The target was an excinuclease ATPase subunit from Alteromonadales, or possibly one domain of it: MAVLIFMGVCAFPVSAKDDVRSYLVDDILKTEQAKQILGDEISFYFGTQKHPKIVKTLSFIKTNKKTNAFNKTDLKACQWVFLSAMKQLKQMAINKGGNAVVNIKSNYKNNLTSSNSEFRCGAGVFIAGVALTGDVVKLK

The starting binder was a nanobody of 114 residues: DVQLQESGGGLVQAGGSLRLSCAASGSSVSSYMMGWWRQAPGKEREFVARINTAGDIKLADSVKGRFTISIDSAENTLALQMNRLKPEDTAVYYCFAWRGTMYWGQGTQVTVSS

Predicted structure:
């Protein structure tokens, strides 16, 4: 069956705007699931959160993660994809020889925003996405 | 894999209501993200509403407060209740099902007269 809408438009859906919202980092990071996935090898500090003295700055890093919205609410999709992005920050920090990622900010669709308590997530019709930046460092 | 057939379109006066139905065969509607798109003459097709397998609903801003999407698992159907219809709601409405692959119905015409 040719079910594509061909009358003056391409075959795929084109005009669905993402709902971009802020979500609390602690609603997911304080769960047992997040603690098991992230462990305690790497410390994470959002925005201007206070942290121990930096003894070495190693790298600026970015991550951009997506998950499908097939079987999740916006909240659950955004929490899951945020956790996925944090896991990638962890791995990148380890690979660069750091013990922390500081100054973590949201960078969804290159819109850089800083918050000590929230992250930005875009939840669309089919996918949700989170983008983060941060500085890999060694803390005292 | 799933086949979709819309019904319930027609001519209605502005301010009126219509209920579209989308009958699915070959698979359960509960296994898919189900929804509606529409296309008016000379315009790009437009997202209307979808409900995913967790029951989470998204509606286009243009229809929020007026349209309601629902699934009837016993009848294996998807419905779109359209209230307070406006002339700009005039379009062919297409049912879709998504589970990695997109399946579409053939469409049903809705015409809202002023």
């Amino acid at each position: 069956m040719a079910v594509l809408i061909f009358m003056g438009v391409c075959a795929f859906p084109v005009s669905a705007k993402d709902d971009v919202r802020s979500y609390l980092v602690d609603d997911i990071l304080k769960t047992e699931q997040a603690k098991q996935i992230l462990g305690d090898e790497i410390s994470f500090y959002f925005g201007t959160q206070k942290h121990p003295k930096i003894v070495k700055t190693l790298s600026f890093i970015k991550t951009n993660k997506k998950t499908n919205a097939f079987n999740k609410t916006d909240l659950k999709a955004c929490q899951w994809v945020f956790l996925s992005a944090m896991k990638q920050l962890k791995q990148m920090a380890i690979n660069k020889g750091g013990n922390a990622v500081v100054n973590i900010k949201s960078n969804y669709k290159n819109n850089l925003t800083s918050s000590n308590s929230e992250f930005r997530c875009g939840a669309g019709v089919f996918i949700a996405g989170v983008a983060l930046t941060g500085d890999v460092v060694k803390l005292k | 894999d799933v086949q979709l057939q819309e019904s319930g379109g027609g001519l209605v006066q502005a301010g009126g209501s219509l209920r579209l139905s989308c009958a699915a065969s070959g698979s359960s509607v509960s296994s898919y993200m189900m929804g509606w798109w529409r296309q008016a003459p000379g315009k790009e097709r437009e997202f209307v509403a979808r409900i995913n397998t967790a029951g989470d609903i998204k509606l286009a801003d243009s229809v929020k407060g007026r349209f309601t999407i629902s699934i009837d698992s016993a009848e294996n159907t998807l419905a779109l209740q359209m209230n307070r219809l406006k002339p700009e709601d005039t379009a062919v409405y297409y049912c879709f099902a998504w589970r990695g692959t997109m399946y579409w119905g053939q469409g049903t015409q809705v015409t809202v007269s002023s």

The site consisted mostly of target loops. One ran through A69, F70, N71, K72 and T73, another through G124, V125 and F126, and a third included F12 to A16. Two acidic residues, D19 on a strand and D74 in a helix, lay at the site as well. The nanobody met the first two loops mainly with its CDRs and the third with its framework. Numbering is sequential along each chain and follows no antibody scheme.

Every structure and binding outcome described here was computed, and none was measured. Each variant was made from, and compared with, the best design up to that point, called the template. Substitutions always refer to the binder.

The first variant, T53V+A54I+D56E in CDR2, ranked higher than the starting design and became the template. V53 gave up the threonine's side-chain hydrogen bond to the target's F70, but kept the backbone hydrogen bond and added packing against N71. I54 lay against the target's N71 and K72, as alanine had, with a larger nonpolar surface. E56 still touched T73 but no longer held its negative charge close to the target's D74. Better packing and less repulsion may both have helped, though their effects could not be separated.

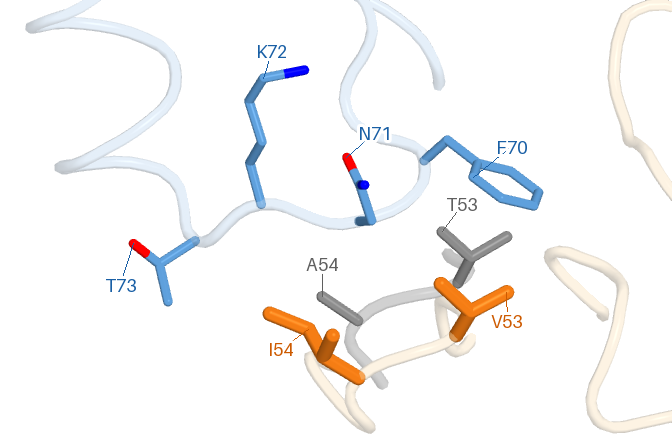
A54I and T53V beside target residues F70 to T73, with old side chains in gray, new ones in orange and the target in blue. In every panel, a dashed line is a polar contact in that particular model; the description keeps to bonds found in a majority of the models.

With I54T+K58H+G100E, predicted binding was far weaker, and the template stayed. No reliable pose emerged. In the template, the binder's K58 formed a salt bridge with the target's D74 and a hydrogen bond to the backbone of A123. Histidine, shorter and mostly uncharged, would be a poor replacement there. However, threonine also reduced the nonpolar bulk at 54, and glutamate added a charge at a CDR3 position with no regular contact, so the cause remained open.

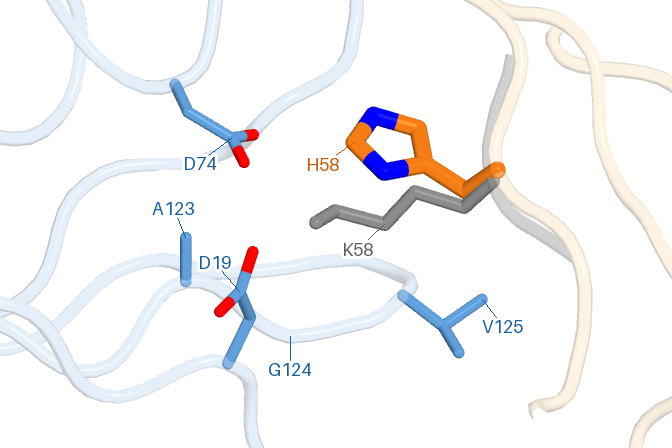
K58H, laid onto the template's pose, near the target's D19, D74 and A123 to V125.

F96L, in CDR3, left the ranking about the same and was not kept. Leucine rested against the target's F126 just as phenylalanine had. Around it, the binder's M33 traded A69 and F70 for V125, while W37 gained V125 and F126. An aromatic ring at 96 appeared dispensable.

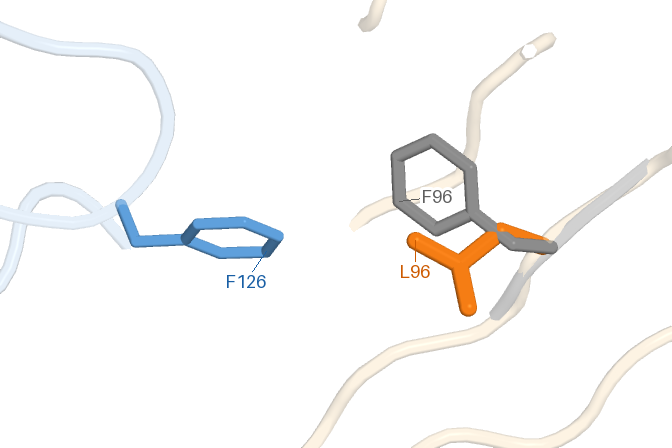
F96L beside the target's F126, with the old binder laid onto the new pose.

The calculation strongly disfavored R50Q, in CDR2, and it was discarded. The arginine had lain against the target's V125 and donated a hydrogen bond to its backbone. With glutamine, the binder could not be placed with confidence. Glutamine can also donate hydrogen bonds, so this single substitution suggested that arginine's reach or its charged guanidinium group mattered.

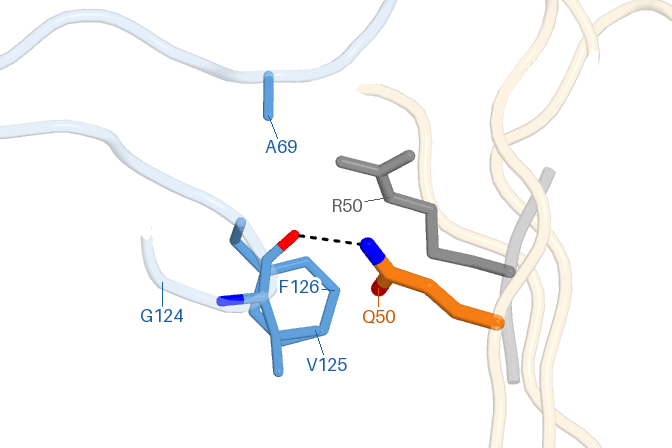
R50Q near the target's A69, G124, V125 and F126.

E56Y was expected to be a stronger binder and took over as the template. Glutamate had touched only the target's T73, whereas tyrosine packed against both T73 and D74. A broad, neutral ring probably suited this spot because it could cover more surface without bringing a negative charge toward the aspartate.

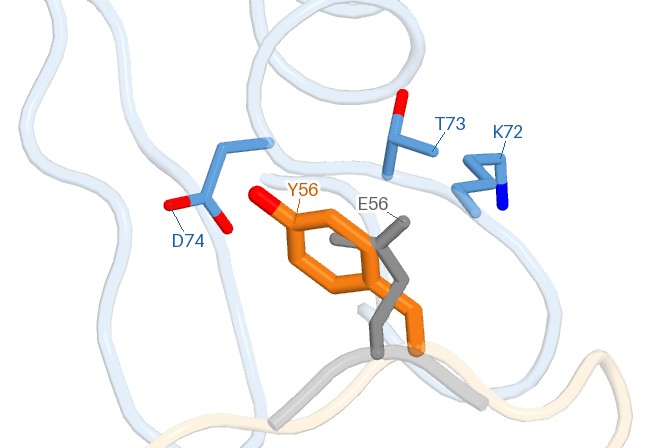
E56Y beside the target's K72, T73 and D74.

Y32W, in CDR1, made no appreciable difference to predicted binding, so the template kept its tyrosine. Both rings merely grazed the target's F70. The binder's W37 picked up a contact with A16, with no evident benefit.

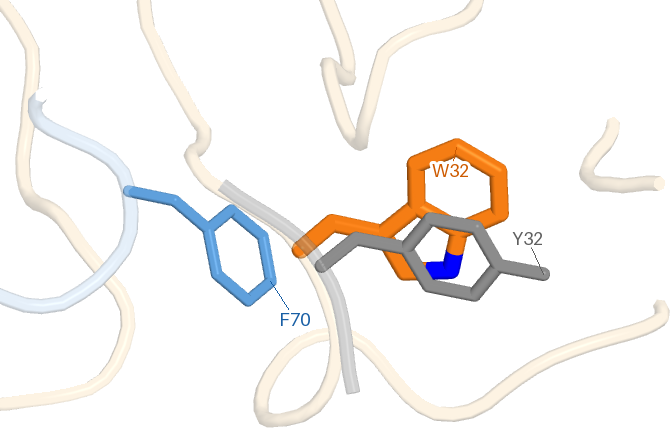
Y32W next to the target's F70.

S31P+R50Y+I54V ranked far lower and was set aside. The prediction settled on no convincing pose. The binder's S31 had only brushed the target's F70, and valine shortened the side chain that lay against N71 and K72. Given the result of R50Q, the likeliest cause was the loss of the arginine and its hydrogen bond to V125, although proline could also have disturbed CDR1.

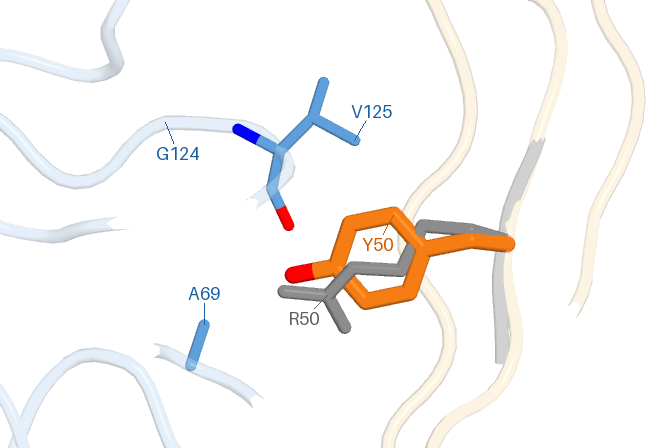
R50Y, laid onto the template's pose, near the target's A69, G124 and V125.

For S31E+Y32W+M33L, all in CDR1, predicted binding was essentially unchanged, and none of the three was adopted. Positions 31 and 32 remained at the fringe of the target's F70. L33 lost methionine's contact with A69 but still packed against both F70 and F126, so either nonpolar side chain seemed adequate between the two rings.

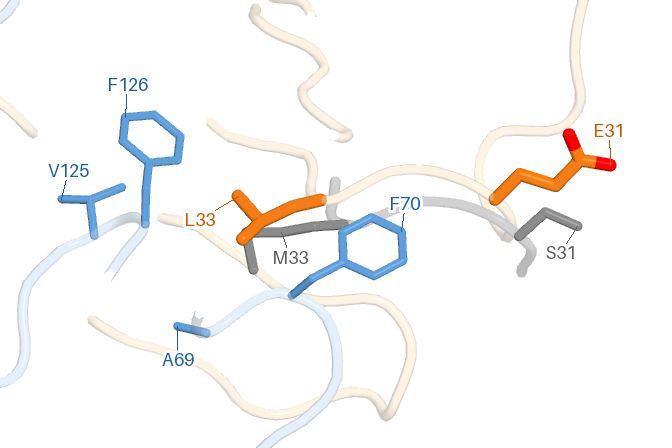
M33L and S31E with the target's A69, F70, V125 and F126.

Y32W+M33L+F96T was favored by the calculation, and all three substitutions passed into the template. W32 and L33 behaved as in the previous variant. The small, polar T96 no longer touched the target's F126 consistently, but the framework gained contacts: W37 with A16 and F126, and E44 with P13. Removing the ring at 96 may have let F126 settle against W37. That explanation was incomplete, since F96L had also brought those two together without a gain, and F96T was never tested alone.

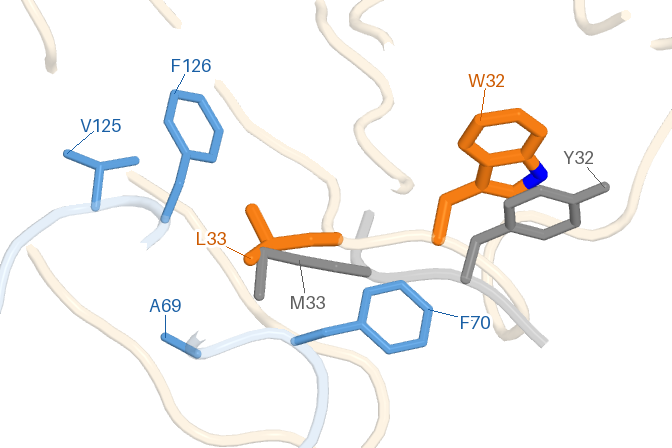
M33L and Y32W with the target's A69, F70, V125 and F126.

S31F+R50F+Y103N was expected to be a much weaker binder and was dropped. It yielded no dependable pose. The binder's S31 and Y103 had made only glancing contact, with the target's F70 and G8 respectively. Suspicion therefore fell again on position 50, where phenylalanine had no side-chain donor to offer the backbone of V125.

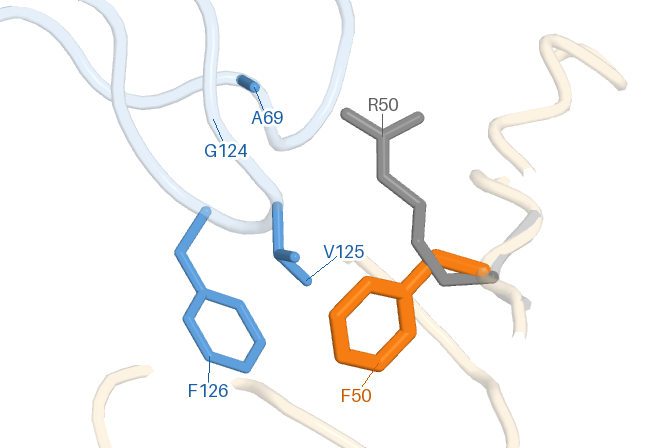
R50F, laid onto the template's pose, near the target's A69 and G124 to F126.

I54A, a return to the starting residue, ranked lower, so isoleucine stayed. Alanine still touched the target's N71 but lost K72, and the binder's K58 no longer packed against D74. The larger side chain seemed useful for spanning both loop residues, which suggested that A54I had contributed to the first variant's gain.

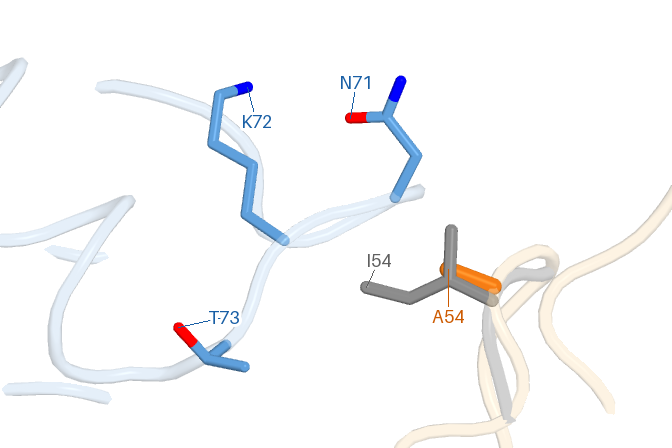
I54A beside the target's N71, K72 and T73.

Predicted binding was weaker for V53L+K58N+Y103Q, which was not carried forward. The binder adopted a different pose. L53 left the target's F70 and N71 and only skimmed its E32, while N58 and Q103 found no lasting partners. In the template, K58 had formed salt bridges with both D19 and D74, which a short, neutral asparagine could not do. That loss could explain the move, though the bulkier leucine may have played a part.

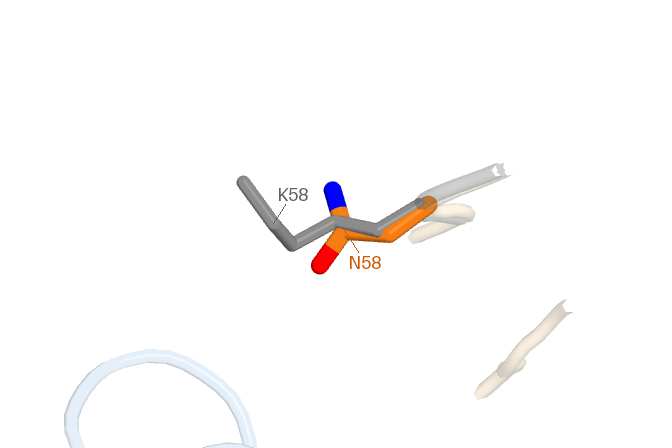
K58N, with the old binder laid onto the new pose and no target residue near enough to be drawn.

K58L alone ranked far below the template and was rejected. Again the binder sat differently, and leucine made no consistent contact. Gone were the salt bridges to the target's D19 and D74 and the hydrogen bond to A123. Leucine can mimic part of lysine's hydrocarbon stem but lacks its charged tip, so that tip probably helped fix the binder's orientation.

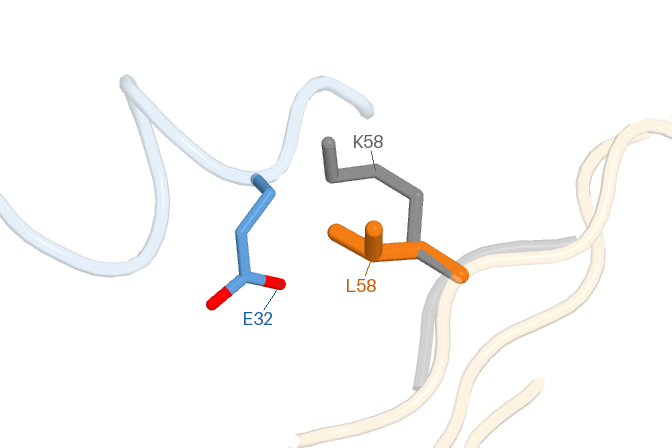
K58L and the target's E32, with the old binder laid onto the new pose.

Y56D+K58R+T96F was disfavored by the calculation, leaving the template as it was. D56 again put a negative charge near the target's D74. R58 kept the salt bridge to D74 and hydrogen-bonded to the backbone of A123 and G124, but lost D19. F96 regained the target's F126, and the binder's W37 lost it. The pose shifted, with W37 replacing E44 against P13 and R45 losing a backbone hydrogen bond to S15. Because two substitutions restored residues that earlier gains had removed, arginine itself could not be judged.

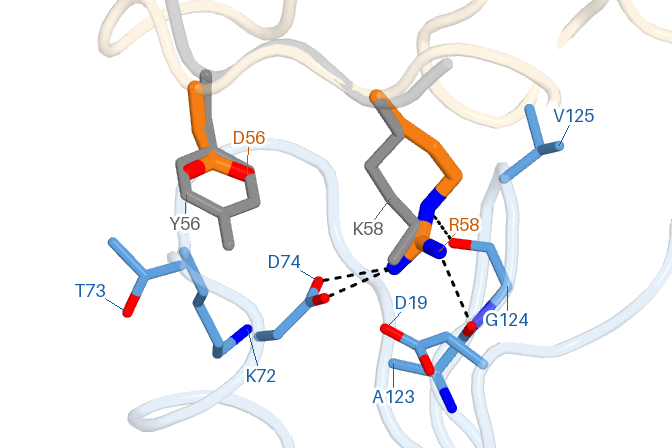
K58R and Y56D with the target's D19, K72 to D74 and A123 to V125.

I54P gave much weaker predicted binding and was not retained. Like alanine, proline touched the target's N71 but missed K72, and the binder's K58 stopped packing against D74. The framework also lost the contacts of W37 with A16 and of W104 with V14, although W98 gained one with N68. Proline restricts the backbone and lacks an amide hydrogen, so it may have strained CDR2 as well as covering less surface.

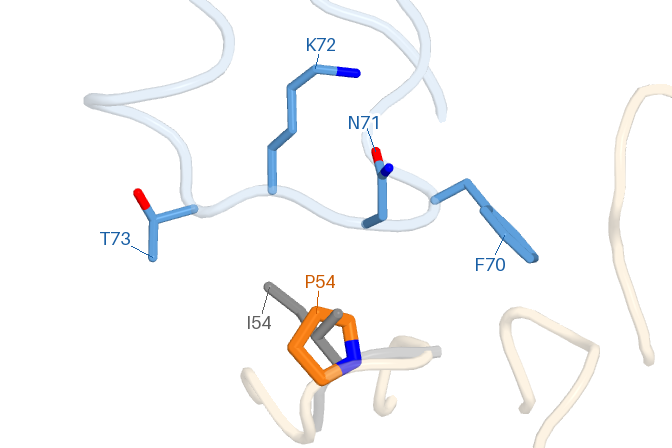
I54P beside target residues F70 to T73.

R50L+R99M+Y103T ranked much lower and did not replace the template. No trustworthy pose was found. In CDR3, R99 had packed against the target's F70 and Y103 had only just reached G8. Either substitution might have contributed, but leucine could not supply the hydrogen bond from position 50 to V125, and every variant lacking R50 had ended the same way.

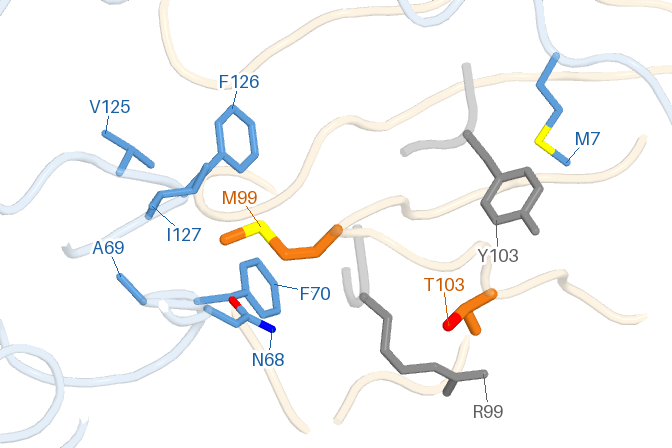
R99M and Y103T with the target's M7, N68 to F70 and V125 to I127.

The best design overall was the template produced by Y32W+M33L+F96T. It differed from the start by Y32W+M33L+T53V+A54I+D56Y+F96T, ranked far higher, and had a confidently predicted interface.

Its sequence was: DVQLQESGGGLVQAGGSLRLSCAASGSSVSSWLMGWWRQAPGKEREFVARINVIGYIKLADSVKGRFTISIDSAENTLALQMNRLKPEDTAVYYCTAWRGTMYWGQGTQVTVSS

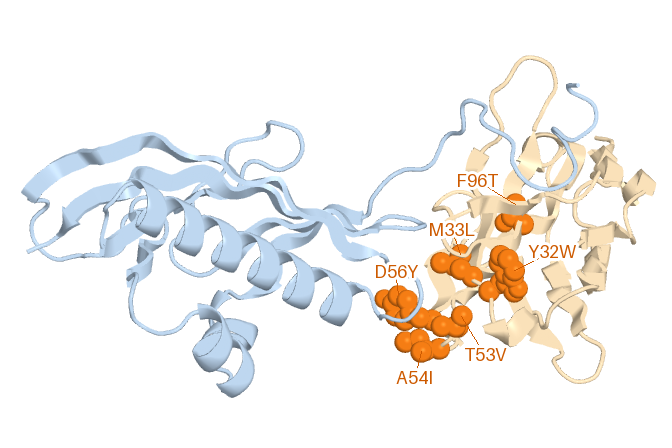
The whole final complex, with the target in pale blue, the binder in pale orange and the side chains that differ from the start as orange spheres.

For this target, the predictions favored two long, positively charged anchors in CDR2: arginine at 50, hydrogen-bonded to the target's V125 backbone, and lysine at 58, paired with D19 and D74. Between them, they favored a large nonpolar side chain such as isoleucine at 54, across N71 and K72, and a neutral aromatic such as tyrosine at 56, over T73 and D74. The binder's N52 and V53 held the same target loop through hydrogen bonds to its backbone.

The rest of the modelled interface relied largely on packing. The binder's L33, W37, W98, R99 and M102 surrounded the target's F70 and F126, while framework residues 37, 44, 45, 47 and 104 covered F12 to A16. Position 96 needed no ring and was threonine in the best design, and positions 31 and 32 tolerated some change. The calculations argued against replacing R50, removing the charge at 58, putting alanine or proline at 54, or placing an acid at 56 beside the target's D74.